Mutations in a minibinder against a Symploca Helitron helicase-like domain-containing protein

Target sequence: MDFSTNYSAFIVTLTYLEGGLSLEEKVSLRSVPRPGDLITCLVSNFVKHFEVRCVEHFAKFNNYTERSEAGGLHIHAALISAQQRQEKLRLI

Starting binder sequence: NNNWGETKEERKHRGMDKRGRRIYRDGLDAARLVKILLAAGKKPDAPAKQIEDLLKQTKVVLGSPYLSQNVREHLKPARAKMIAALEAVRAAQ

The target is a Helitron helicase-like domain-containing protein from an unclassified Symploca, and the sequence shown may be a single domain of it. The binder has 93 residues. All structures and effects on binding described here come from computation, not measurement.

The site consists mainly of the target's strands from Tyr16 to Glu25 and from Val43 to Lys48, including the loop residues Gly19, Gly20, Ser44 and Asn45. In the starting design, binder helix 1 supplies most of the interface. Its Arg21 and Tyr24 lie against target Leu21, its Arg25 reaches target Glu25, and its Asp29, Arg32, Leu33 and Ile36 cover the target from Ser44 to Phe46. Binder His74, in helix 3, meets target Gly19 and Leu21. Each mutant is made from, and compared with, the running best, which is initially the starting design.

1. The R32V/L33Q double mutation greatly compromises predicted affinity for the target. In the starting design these helix 1 neighbors, Arg32 and Leu33, rest against target Phe46 and Asn45, respectively. The mutant cannot be placed reliably on the target, so its contacts are unknown. Valine is shorter than arginine and less suited to a helix, and glutamine makes a nonpolar position polar, but their effects cannot be separated. Neither is kept.

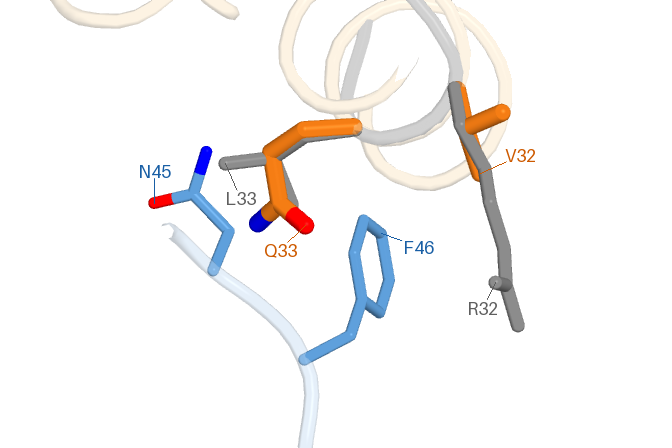
R32V/L33Q beside target Asn45 and Phe46, with old side chains in gray, new ones in orange and target residues in blue. Dashes in these pictures mark polar contacts in a single prediction; the text follows the consensus of the predictions, so the two can differ.

2. A change is made to binder helix 1: K18R. The predicted outcome for binding is essentially no change. Lys18 has no persistent contact with the target, whereas Arg18 forms a salt bridge with target Glu24. An exposed ion pair may gain little over the hydration of its separate charges, which would explain the lack of benefit. Lys18 stays.

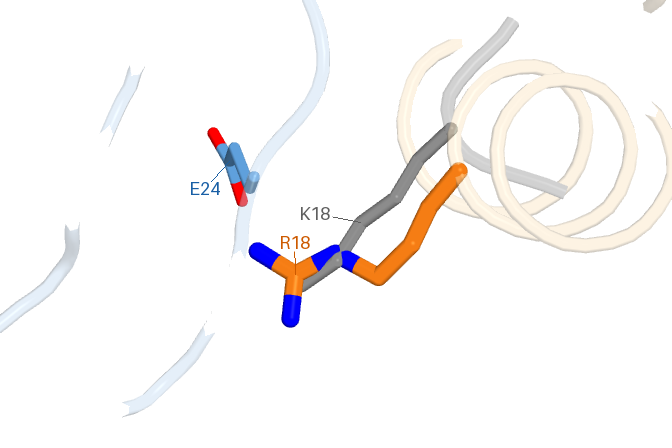
K18R with target Glu24.

3. Scoring D29N suggests poorer binding to the target. Binder Asp29 sits against target Ser44 and Phe46, and the Asn29 mutant has no well-defined binding position. Asparagine has nearly the same shape as aspartate but no charge, so the carboxylate probably matters, perhaps because target Lys48 is nearby. The mutation is discarded.

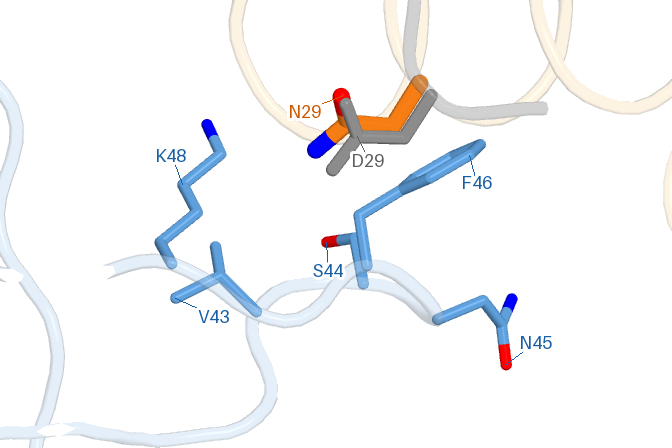
D29N with target Val43, Ser44, Asn45, Phe46 and Lys48.

4. For the D26E/D29R variant, the predicted binding affinity declines sharply. Binder Asp26 only grazes target Ser44, while Asp29, a helical turn away, lies on Ser44 and Phe46. No dependable complex emerges for the mutant. A long, positive side chain at position 29 could be repelled by target Lys48, although the longer acid at position 26 may also contribute. Both aspartates are retained.

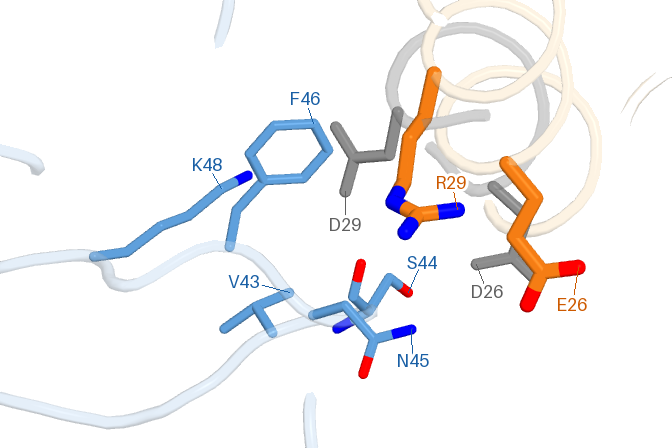
D26E/D29R with target Val43, Ser44, Asn45, Phe46 and Lys48.

5. The R25Y mutation severely compromises computed affinity for the target. Binder Arg25 lies across target Leu23 and Val43, hydrogen-bonds to the backbone of target Glu24 and forms a salt bridge with target Glu25. With tyrosine, the binder's placement becomes uncertain. Arginine appears to suit this spot because it pairs a flexible hydrocarbon stem with a charged tip, which a rigid, neutral ring cannot reproduce. Arg25 is retained.

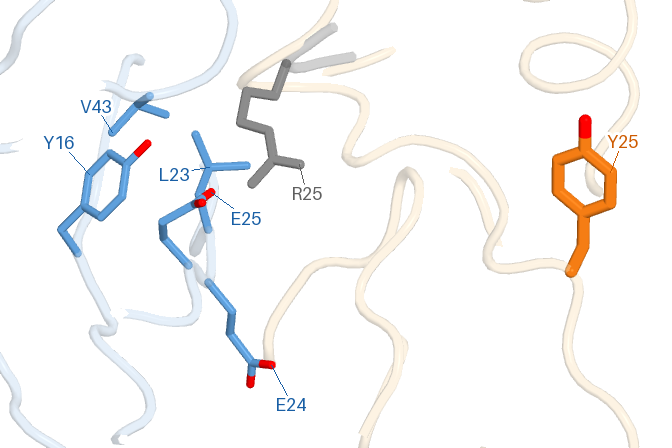
R25Y with target Tyr16, Leu23, Glu24, Glu25 and Val43.

6. A change is made to binder helix 3: N70Y. The predicted outcome for binding is a steep decline. Asn70 makes only marginal contact with target Leu21, and the mutant yields no trustworthy bound arrangement. Although an aromatic ring can pack well against leucine, it may be too bulky and rigid to fit beside the target loop at Gly19 and Gly20. The mutation is dropped.

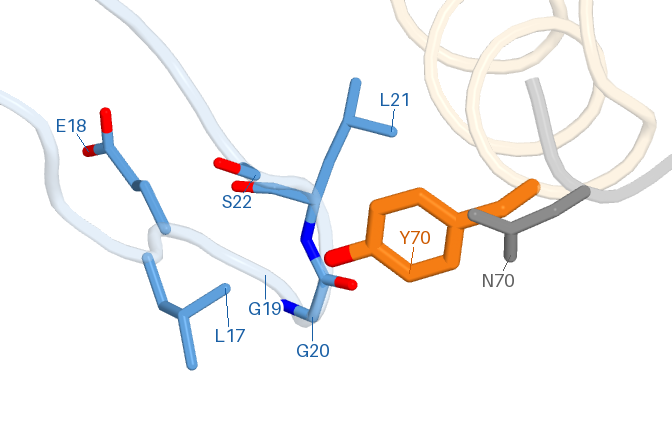
N70Y with the target segment from Leu17 to Ser22.

7. Scoring D26N suggests essentially unchanged binding to the target. Binder Asn26 brushes target Ser44 just as Asp26 does. The negative charge therefore seems dispensable at this position in the starting design, in contrast to position 29, where the same substitution is unfavorable. With nothing gained, Asp26 stays.

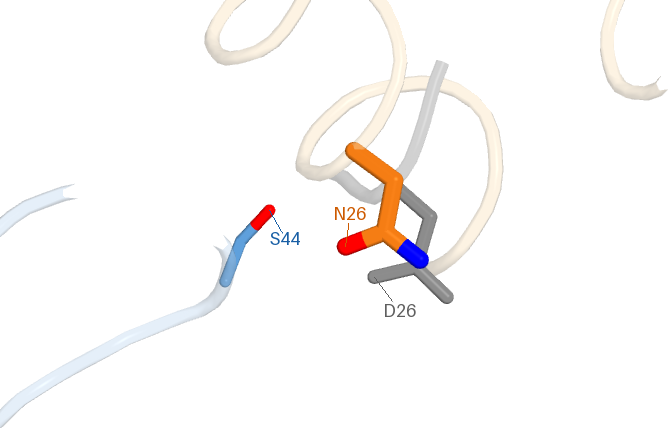
D26N with target Ser44.

8. For the D29F variant, the modelled binding affinity falls markedly. The contacts of binder Asp29 with target Ser44 and Phe46 give way to an unresolved binding mode. Phenylalanine could in principle stack on Phe46, but it adds bulk and removes the charge beside a partly polar patch. Together with D29N, this points to a preference for a small acidic side chain. The starting design remains the running best.

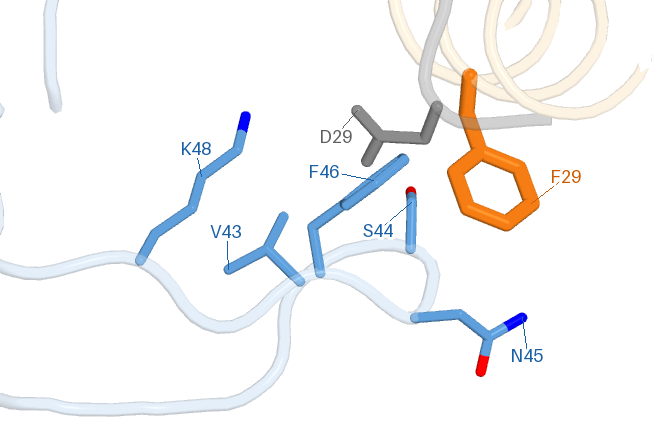
D29F with target Val43, Ser44, Asn45, Phe46 and Lys48.

9. The Q50N mutation strongly compromises predicted affinity for the target. Gln50, in binder helix 2, just reaches target Asn45, and the mutant has no convincing position on the target. So light a contact does not explain so large a loss. Asparagine may hold the amide too far from the target, or may weaken the helix. Gln50 is kept.

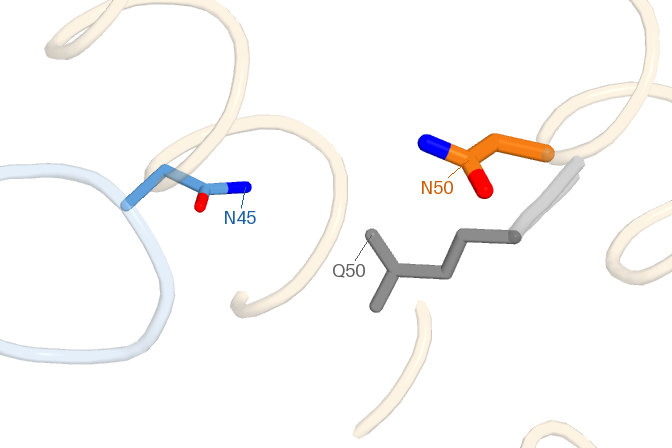
Q50N with target Asn45.

10. A pair of changes is made to the binder: H13R/N70K. The predicted outcome for binding is a large improvement. Position 13, in helix 1, has no lasting target contact as either histidine or arginine. In helix 3, Lys70 lies firmly against target Leu21, which Asn70 only skims, plausibly because its long, flexible stem fits where a tyrosine ring does not.

Elsewhere, binder Gln50 gains a hydrogen bond to target Asn45, and binder Asp29 gains a salt bridge with target Lys48 while also approaching the like charge of target Glu18. These shifts suggest a better-seated interface overall. Neither mutation is tested alone, so the gain belongs to the pair. This mutant becomes the running best.

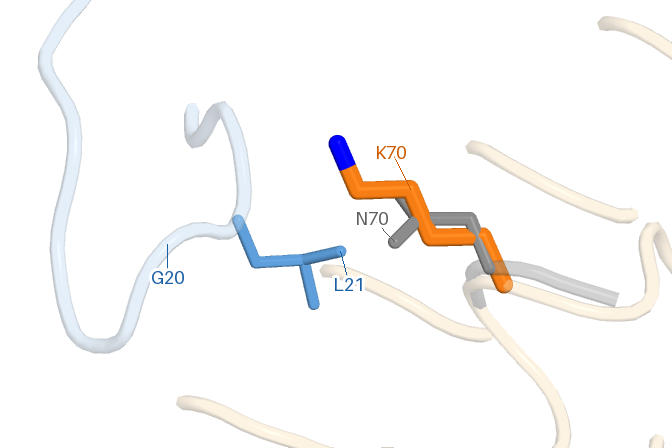
N70K with target Gly20 and Leu21.

11. Scoring D26G suggests much poorer binding to the target. In the new running best, binder Asp26 hydrogen-bonds to target Ser44, and the glycine mutant cannot be positioned with any certainty. Glycine removes the bonding group and tends to destabilize helices. Given the earlier tolerance of asparagine, the loss probably reflects the missing polar side chain or a looser helix rather than the missing charge. Asp26 is retained.

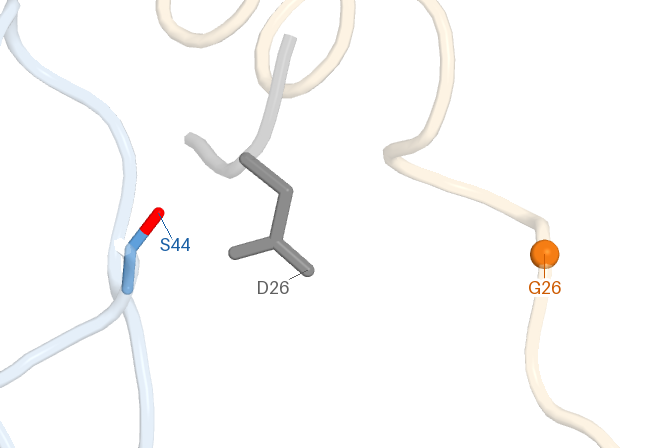
D26G with target Ser44.

12. For the A30Q variant, the predicted binding affinity declines. Ala30, in binder helix 1, makes slight contact with target Asn45. Gln30 hydrogen-bonds to Asn45 and to the backbone of target Ser44, but the bond from binder Gln50 to Asn45 disappears. The new glutamine appears to displace an existing partner, and its own bonds do not seem to repay the cost. Ala30 stays.

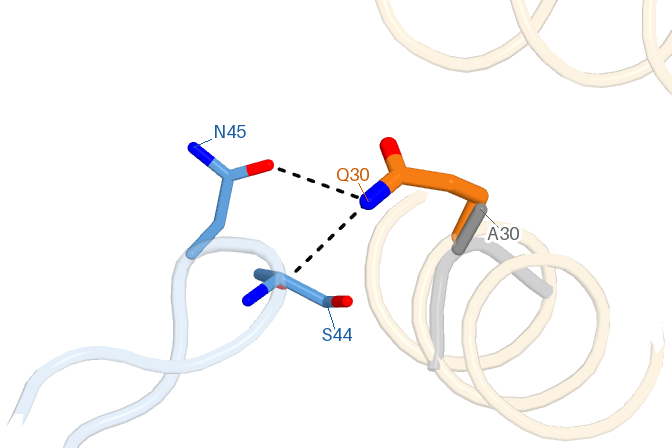
A30Q with target Ser44 and Asn45.

13. The R32N mutation substantially compromises computed affinity for the target. Binder Asn32 still contacts target Phe46, as Arg32 does, but binder Asp26 loses its hydrogen bond to target Ser44. A short amide probably covers the ring less well than arginine, whose flat, charged end can interact favorably with an aromatic face. The lost bond hints that helix 1 also sits differently. The mutation is rejected.

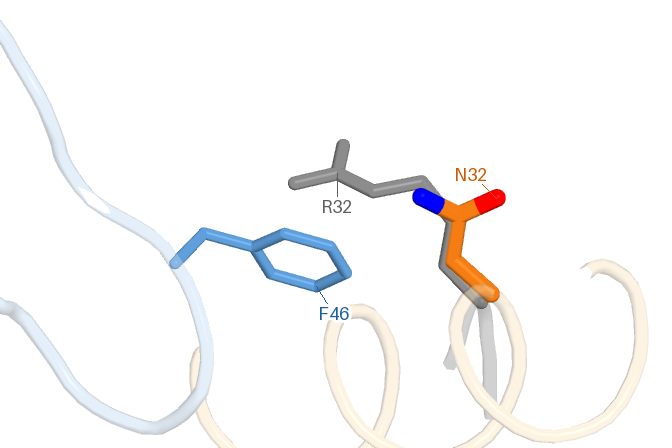
R32N with target Phe46.

14. Another change is made at this binder position: R32M. The predicted outcome for binding is a large decline. Whereas Arg32 rests on target Phe46, the methionine mutant settles into no reliable complex. Methionine is long, flexible and generally compatible with aromatic rings, so length and nonpolar packing seem insufficient here. Every replacement tried lacks the positive guanidinium group, which may be the feature that matters. Arg32 is kept.

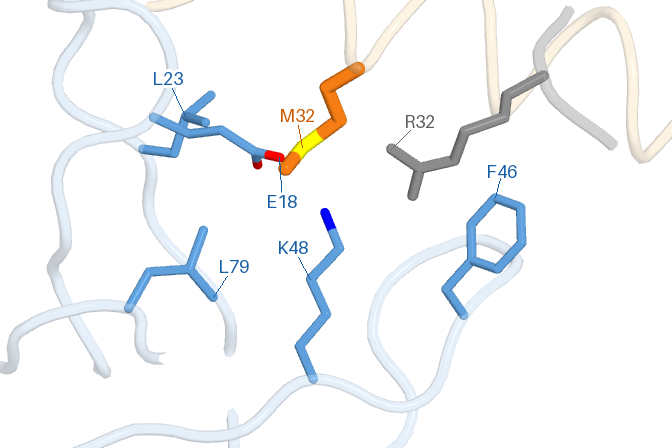
R32M with target Glu18, Leu23, Phe46, Lys48 and Leu79.

15. Scoring R21S suggests better binding to the target. In helix 1, binder Arg21 contacts target Leu21 and hydrogen-bonds to the backbone of target Ser22, whereas Ser21 keeps only the leucine contact. Neighboring residues rearrange. Binder Arg22 gains a salt bridge with target Glu25. Binder Arg25 exchanges its bond to the target Glu24 backbone for one to target Tyr16, and comes near the like charge of target Lys48. Binder Leu33 gives up a contact it has with target Phe46 in the running best. The smaller side chain may let the helix settle into a position that is better on balance. This mutant becomes the running best.

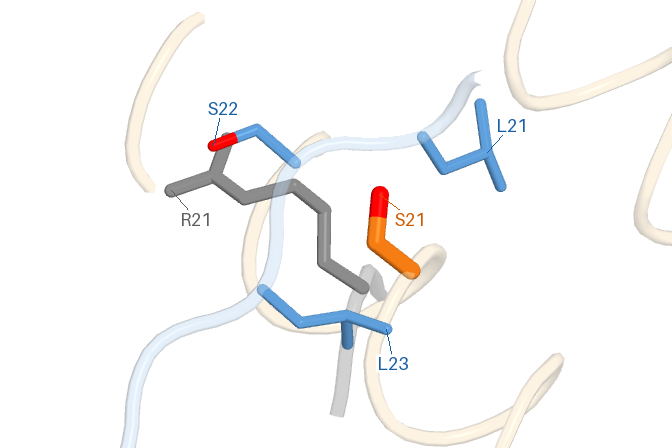
R21S with target Leu21, Ser22 and Leu23.

16. For the S21Q variant, the predicted binding affinity drops sharply. Binder Gln21 still lies against target Leu21, but the salt bridge from binder Arg22 to target Glu25 and the hydrogen bond from binder Asp26 to target Ser44 are lost. Binder Arg25 also moves away from target Lys48. Glutamine plausibly restores the bulk that serine removes without restoring arginine's bond to the target backbone. Ser21 is retained.

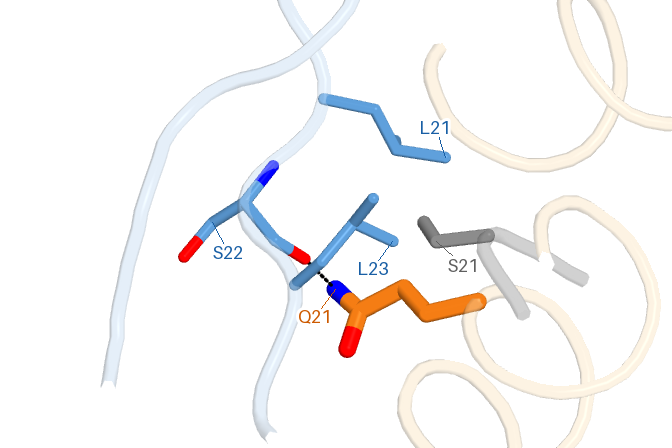
S21Q with target Leu21, Ser22 and Leu23.

The best design overall is H13R/R21S/N70K. It is predicted to bind far better than the starting design, and its interface is modelled with confidence.

Final binder sequence: NNNWGETKEERKRRGMDKRGSRIYRDGLDAARLVKILLAAGKKPDAPAKQIEDLLKQTKVVLGSPYLSQKVREHLKPARAKMIAALEAVRAAQ

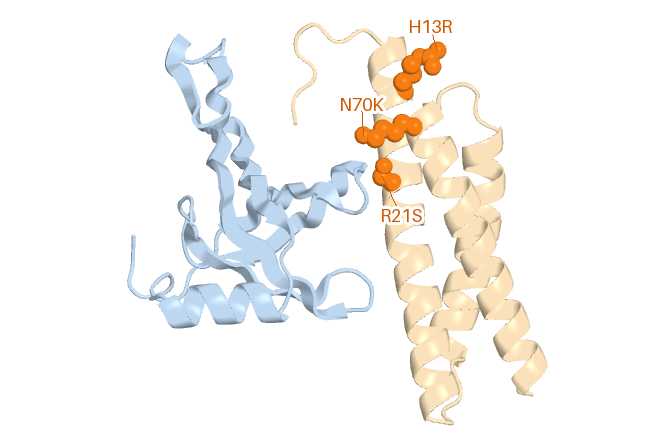
The final complex, with the target in pale blue, the binder in pale orange and the side chains that differ from the start as orange spheres.

The predictions favor a binder that covers target Leu21 and Phe46 and pairs with the polar groups around them. Target Leu21 is enclosed by binder Ser21, Tyr24, Lys70 and His74, with the last two also bonding to the backbone of target Gly20 and Gly19, respectively. Position 21 does best with a small side chain. Position 70 appears to suit a long, flexible one, although lysine is tested only alongside Arg13. Arginine is favored at binder position 25, where it spans target Leu23 and Val43 and joins binder Arg22 at target Glu25.

Around target Phe46, the predictions favor arginine at binder position 32 and aspartate at position 29, which pairs with target Lys48. Binder Leu33 and Ile36 complete the packing on target Asn45 and Phe46 but are not tested individually. Target Ser44 and Asn45 are best served by a short polar residue at binder position 26 and glutamine at position 50.

The predictions disfavor aromatic rings at binder positions 25, 29 and 70, loss of the charge at 29 or 32, glycine at 26, a shorter amide at 50, and glutamine at 21 or 30. An added salt bridge or hydrogen bond does not by itself improve predicted binding, particularly when it displaces an existing one.